# A minibinder against a DUF1801 domain

The target was a DUF1801 domain-containing protein from the Terrabacteria group.

Target sequence: MKERAREAKAEARAKKNREAGESDLLAKIAEMPEHDRMLATRLHEIISENAPDLWPKTWYGQPAYAIEGKSVVCFFQAASKFNTRYATLGFQHDANLDDGNMWPTAFAVTDLTPADEERIAALVRKAVS

Starting binder sequence: GEEPVMSRQDVAWVLRTLRDLVDNAKSRGQSREEAAKVILGFLEDVADQVAKRAREQRERAAQ

Here is the predicted structure of the unmutated complex.
Amino acid sequence: MKERAREAKAEARAKKNREAGESDLLAKIAEMPEHDRMLATRLHEIISENAPDLWPKTWYGQPAYAIEGKSVVCFFQAASKFNTRYATLGFQHDANLDDGNMWPTAFAVTDLTPADEERIAALVRKAVS
Amino acid sequence: GEEPVMSRQDVAWVLRTLRDLVDNAKSRGQSREEAAKVILGFLEDVADQVAKRAREQRERAAQ
């Protein structure tokens, strides 16, 4: 009885913390100019669908995703914020993308076709495997 | 807590990003003013993250 009550309280607190992180992330996306905002929004949907254990949050002013209590696995850098010709989808050390002797740590993103989205979905699933 | 406010992974990312900002400014022919604004904005984001982490560590320690 008390063990179940403690678990329920911890779960409620975790849900509230996750929702706050997503709210912060969505607010940062909303600040972006239209094209960056469209990319960030679509990537948020893909990551949320394919890696639900990653919690959305802000990280150095950027949308980012991490397992609860762990370091960032991946993040999005808007082109407009850095005055670059592409946005970046980046992966940190905790992303399980090891594949032989070389693997991606970042992608330049200017647009997303259905094929690009499928590549990213697979990459995100692998990053958290 | 005892955990550093910036992890080694964060430090590596910040340093790499600063290098990339300088390299991008050179390659795109940005004025010094344009480059400075982007770099200062990034450093403000770094400061904000550090302050947020410090606040969160105090809250965890307070239970």

Every structure and binding outcome here came from computation rather than measurement.

## Around target F82 and Y60

Round 1, L21F+V38A+F42L+K52I, was predicted to bind worse than the starting design, which remained the baseline. Binder L21 in helix 1, with V38 and F42 in helix 2, had packed against target F82, while binder K52 hydrogen-bonded to target T58. The variant could not be placed reliably. Reshaping the hydrophobic group around F82 and removing a polar contact were both plausible costs.

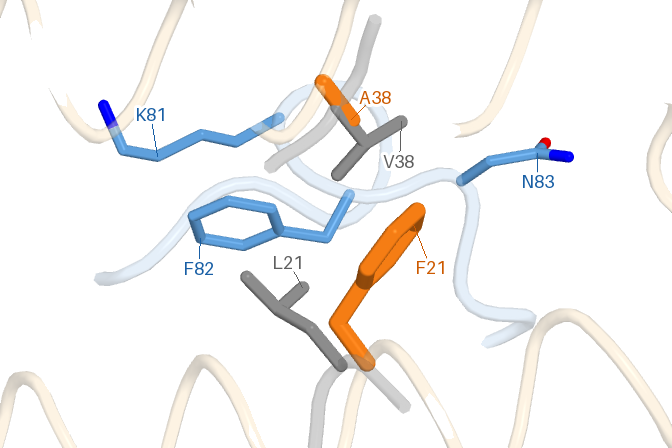
L21F and V38A near target K81, F82 and N83, with old side chains gray, new ones orange and target residues blue. Throughout, dashed lines are the polar contacts of just the one model drawn; the text goes by what most predictions agree on, which may be fewer bonds.

In round 2, R8E+Q9E+V38T+Q49E left predicted binding about the same and was not kept. Binder E9 traded the glutamine's hydrogen bond to target S71 for one to the H93 backbone, and E49 preserved the contacts with target W59 and Y60. Binder T38 gave up target F82 and only grazed K81, binder W13 lost target F75, and position 8 stayed out of contact. Gains and losses may have cancelled.

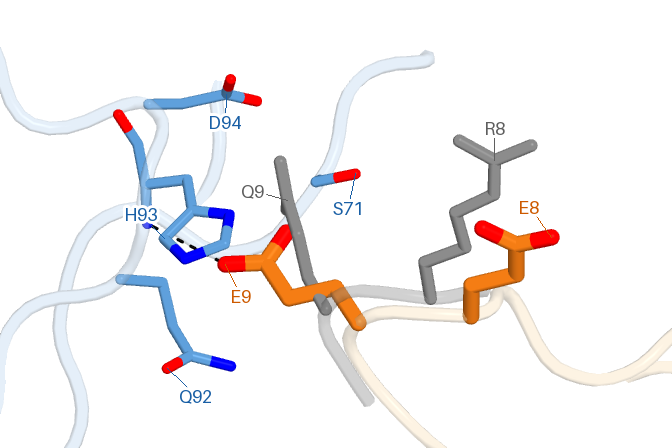
Q9E and R8E, shown with target S71, Q92, H93 and D94.

Round 3 combined M6Y+W13N+L21F+Q30A and was computed to be highly unfavorable, so the baseline stood. No dependable binding geometry emerged. Binder W13, in helix 1, had lain against target W59, Y60 and F75, an aromatic surface that a small, polar asparagine could hardly cover. That was a likely cost, although the other changes also disturbed contacts with target Y60, F82 and N83.

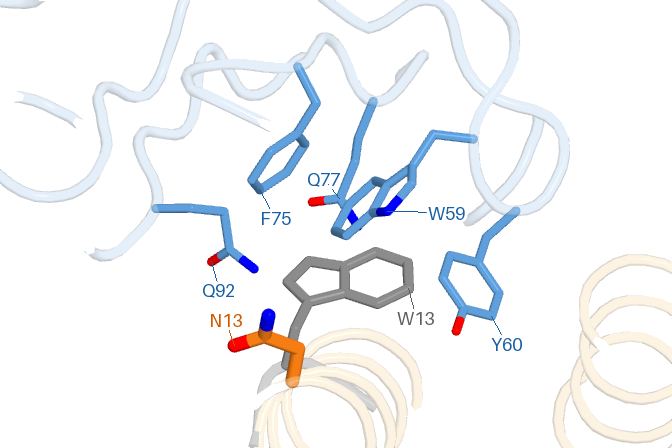
W13N laid onto the earlier design's pose, beside target W59, Y60 and F75.

## The target's F82–N83 segment

R28M+F42Y, in round 4, was predicted to bind worse and was dropped. Binder R28 had donated a hydrogen bond to the target N83 backbone, which methionine's side chain cannot do, and tyrosine added a hydroxyl where binder F42 had met target F82. With the variant's position uncertain, neither explanation could be checked.

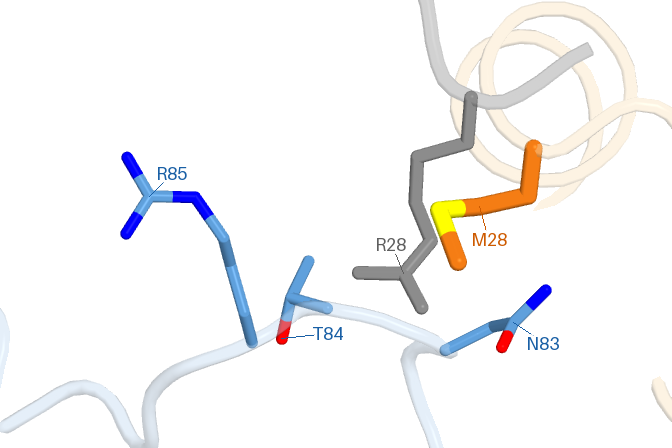
R28M beside target N83, T84 and R85.

Round 5, F42E+R53A, was also discarded, being predicted to bind far worse. Again the model found no trustworthy arrangement. Binder R53 had only brushed target W59 and Y60, so the likelier cause was the replacement of a ring packed against target F82 with a charged group that is costly to bury.

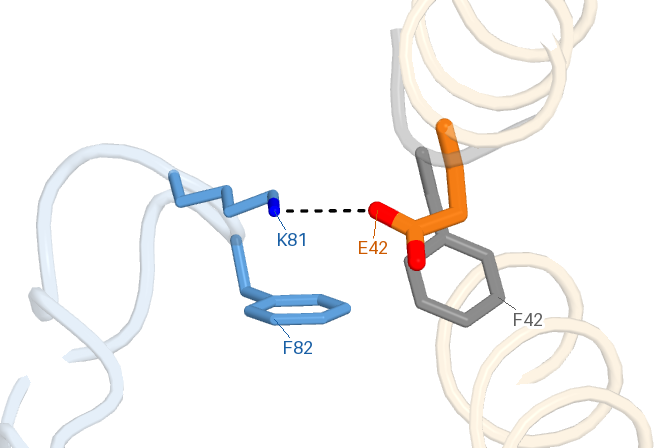
F42E next to target K81 and F82.

In round 6, R28N+F42I+D45V+V46W was computed to be strongly unfavorable and was set aside, with no reliable complex to inspect. It shortened the side chain that reached the target N83 backbone and removed the ring at binder position 42. It also eliminated the salt bridge between binder D45 and target K81, and put a bulky tryptophan where binder V46 had fitted against target Y60. Any of these could have contributed.

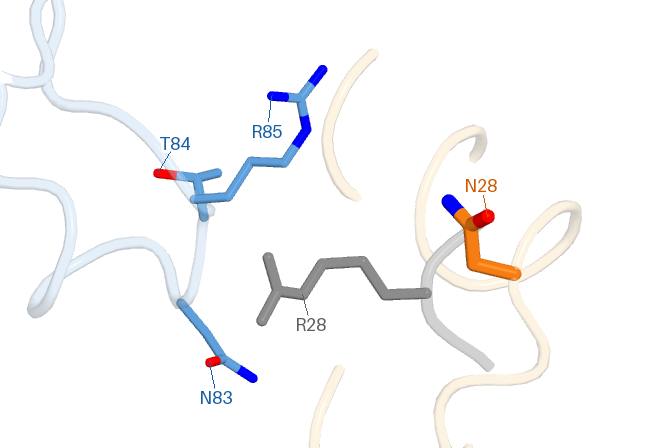
R28N laid onto the earlier design's pose, near target N83, T84 and R85.

Round 7, R8E+Q30M, was predicted to bind better and became the baseline. In the loop between the binder's helices, Q30 had hydrogen-bonded to the target N83 backbone; methionine packed against that residue instead. Binder N24 also gained a hydrogen bond to the target F82 backbone. Position 8 made no lasting contact before or after, so a better fit near N83 seemed the likelier reason, though Q30M was never tested alone.

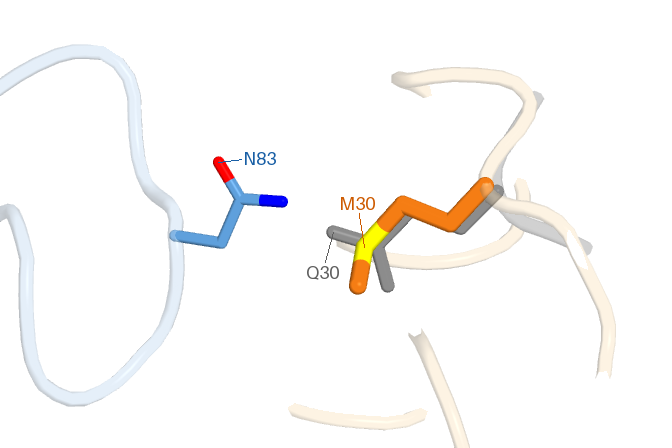
Q30M alongside target N83.

## Helix 1 and its neighbors

V11A, alone in round 8, was computed to be favorable and was carried forward. Neither residue at this helix 1 position touched the target consistently, and binder M6 lost its packing on target Y60, so the contacts did not explain the gain. Alanine forms helices more readily than valine and may have helped indirectly.

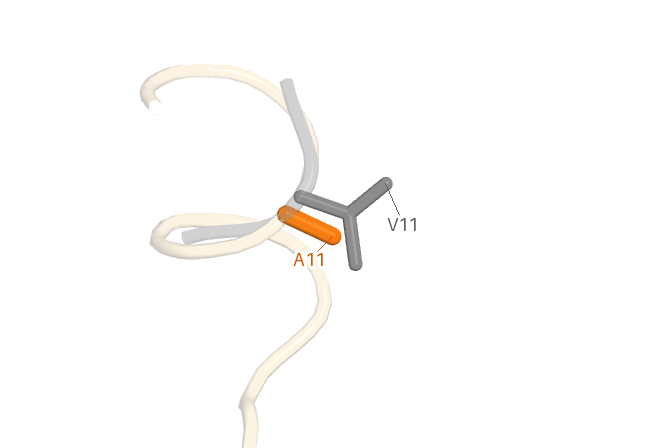
V11A, with no target residue close enough to be drawn.

Round 9 introduced Q9H+N24F+M30F+V38A, which was predicted to bind much worse and went no further. The variant lacked a credible placement. Binder N24 had hydrogen-bonded to the backbone of target F82 and N83 and packed on T84, and a phenyl ring offers no such hydrogen bonds. The other changes altered side chains resting on target H93, N83 and F82, so the cost may have been shared.

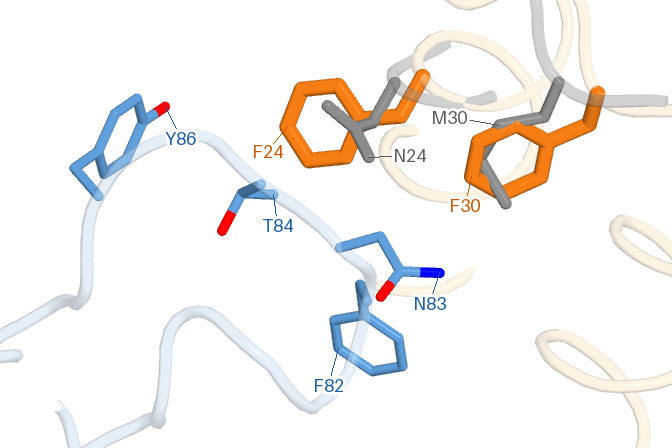
N24F and M30F near target F82, N83, T84 and Y86.

In round 10, D10S+L21F was computed to be unfavorable, leaving the baseline in place. Binder D10 had packed on target W59 and Y60 and hydrogen-bonded to Y60; the shorter serine kept only the Y60 packing. Binder F21 still met target F82, but nearby N24 lost its backbone hydrogen bonds and its contact with target T84. The larger ring may have pushed that segment away.

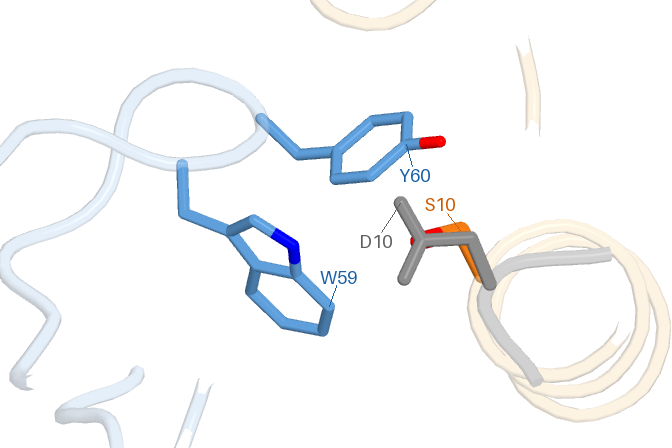
D10S beside target W59 and Y60.

## Side-chain fit at target F82

S27E+V38I, in round 11, was predicted to bind better and was adopted as the baseline. Binder position 27 had no persistent target contact in either form, while I38 packed on target F82 as valine had. Isoleucine's extra carbon may have filled that space more completely, although no new contact showed it and S27E could also have helped.

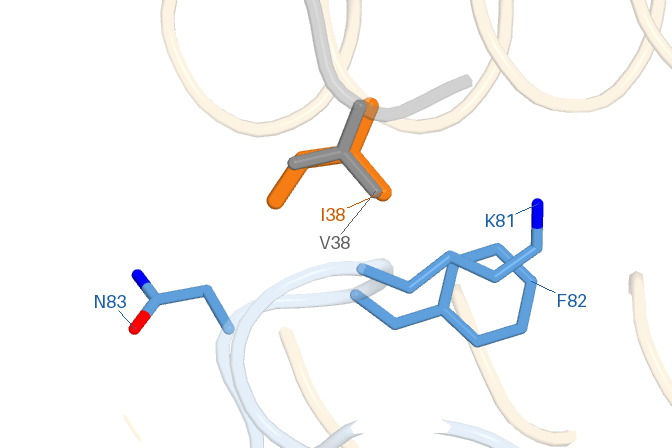
V38I with target K81, F82 and N83.

Round 12, T17S+M30L, was computed to be very unfavorable despite its conservative chemistry, and was not retained. Binder S17 still touched target F82 but lacked threonine's methyl group, and L30 scarcely reached target N83. Binder N24 lost its hold on target N83 and T84, and binder R28 its packing on target R85. New contacts at target Y60 and G61 apparently did not compensate.

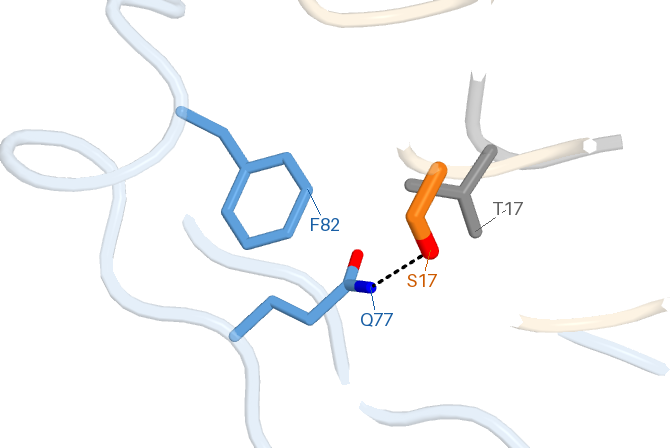
T17S near target Q77 and F82.

Round 13 brought V14E+L21M+N24D+K52Q, which was predicted to bind far worse and was rejected. Binder E14 gained a hydrogen bond to target Y60 as binder D10 lost its own. Binder M21 stayed on target F82, while Q52 kept only the backbone hydrogen bond to target T58. Binder D24 lost the backbone bonds to target F82 and N83, plausibly because aspartate cannot donate to carbonyl oxygens as asparagine can.

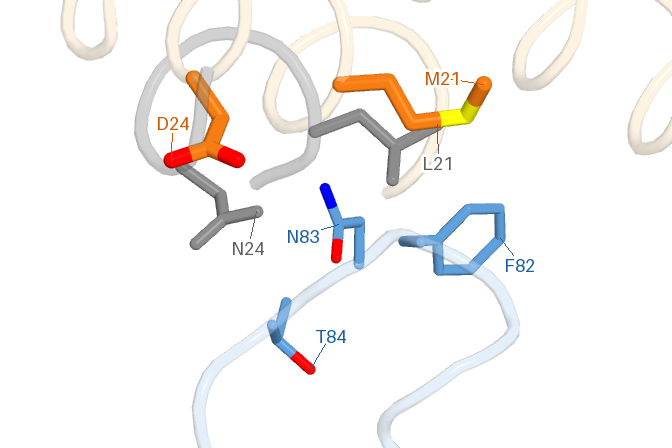
N24D and L21M beside target F82, N83 and T84.

## The target's H93–D94 loop and its other polar partners

In round 14, V5L+Q9R+L21A+R53N was computed to be favorable and became the baseline. Binder R9 kept the packing on target H93 and added a salt bridge to D94, suiting its long, positive side chain. The small A21 still touched target F82, binder F42 gained target K81, and binder D45 gained target G61, though binder R28 left target R85. Positions 5 and 53 made no stable contact. The salt bridge and the reduced bulk at 21 were both plausible contributors.

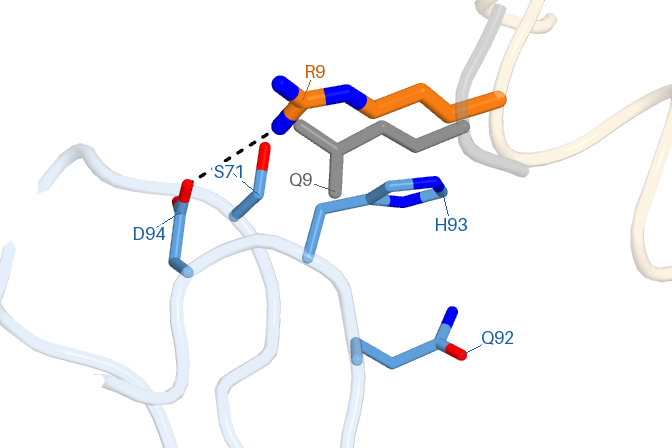
Q9R with target S71, Q92, H93 and D94.

M6W+N24R, in round 15, was predicted to bind much worse, and the baseline was unchanged. Binder W6 formed a hydrogen bond to target Y60, which methionine had only skimmed. Binder R24 kept the packing on target T84 but lost the backbone bonds to F82 and N83, and binder D45 slipped off target G61. Arginine can donate hydrogen bonds, but its length probably did not suit the spacing.

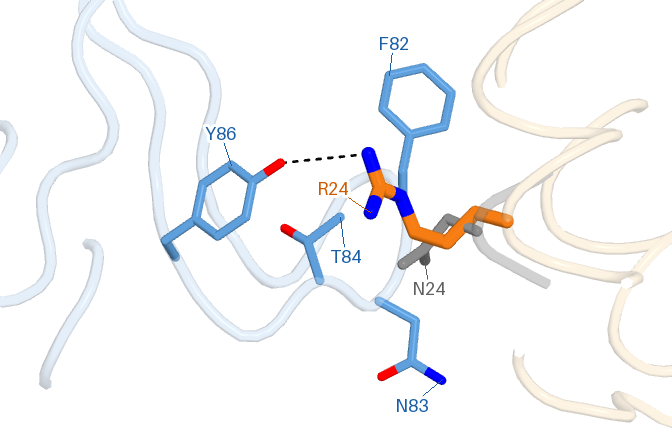
N24R near target F82, N83, T84 and Y86.

Round 16 tested D10F alone; it was computed to be highly unfavorable and was abandoned. The new ring packed on target W59, replacing the aspartate's packing and hydrogen bond at target Y60. The salt bridge from binder R9 to target D94 disappeared too, as did the contacts of binder W13 with target Q62 and binder F42 with target K81. Together with D10S, this suggested that the aspartate helped position the wider interface.

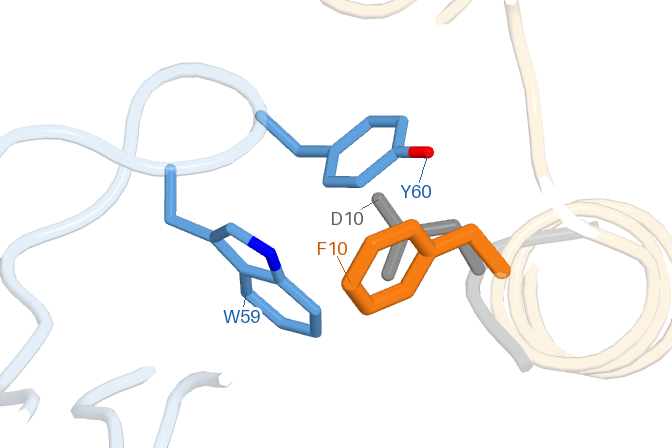
D10F against target W59 and Y60.

Round 17, M6I+T17F+R28Y+K52F, was predicted to bind far worse and was not kept. Binder F17 extended beyond target F82 to F75 and Q77, and position 6 remained marginal. However, Y28 and F52 gave up the hydrogen bonds to target N83 and T58, and binder N24 lost target N83 and T84. The added aromatic packing apparently could not offset those losses.

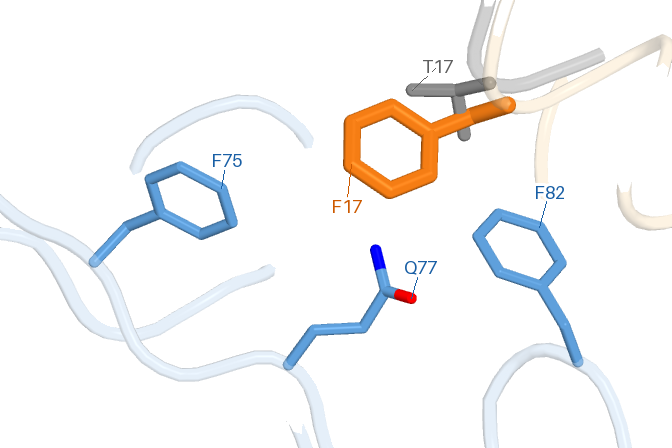
T17F among target F75, Q77 and F82.

## The complete interface

The best design was the round 14 baseline, carrying V5L+R8E+Q9R+V11A+L21A+S27E+Q30M+V38I+R53N. It was predicted to bind far better than the starting design, and its interface was modelled with confidence.

Final binder sequence: GEEPLMSERDAAWVLRTLRDAVDNAKERGMSREEAAKIILGFLEDVADQVAKNAREQRERAAQ

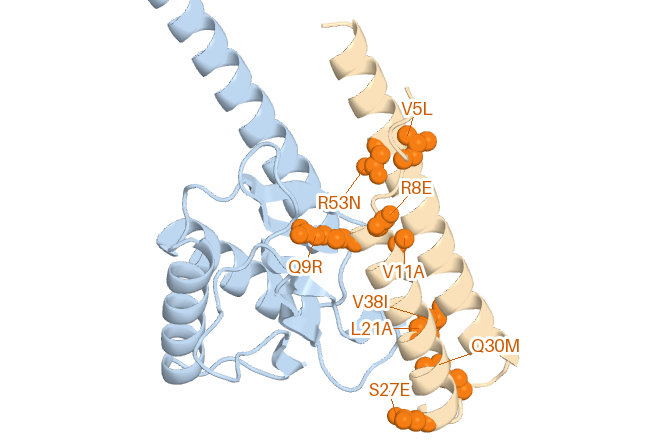
The whole final complex, with the target pale blue, the binder pale orange and side chains that differ from the start as orange spheres.

The predictions favored closely fitted packing on the target's aromatic residues. Around target F82, that meant binder T17, a small alanine at 21, an aliphatic isoleucine at 38 and the ring of F42. Around target W59 and Y60, it meant the broad ring of binder W13, supported by V14, V46 and Q49, with methionine at 30 covering target N83 at the other end.

They also favored polar side chains of the right reach: binder D10 for target Y60, N24 and R28 for the target's F82–N83 backbone, and K52 for target T58. Binder R9 and D45 supplied opposite charges for target D94 and K81.

Substitutions to avoid included replacing D10, N24, R28 or F42, shrinking W13, and placing phenylalanine at 17 or 21. Of these positions, only 10 was tested alone, so the rest were inferences from combined changes. Overall, the predictions favored modest adjustments that preserved the hydrogen bonds over added aromatic bulk that displaced them.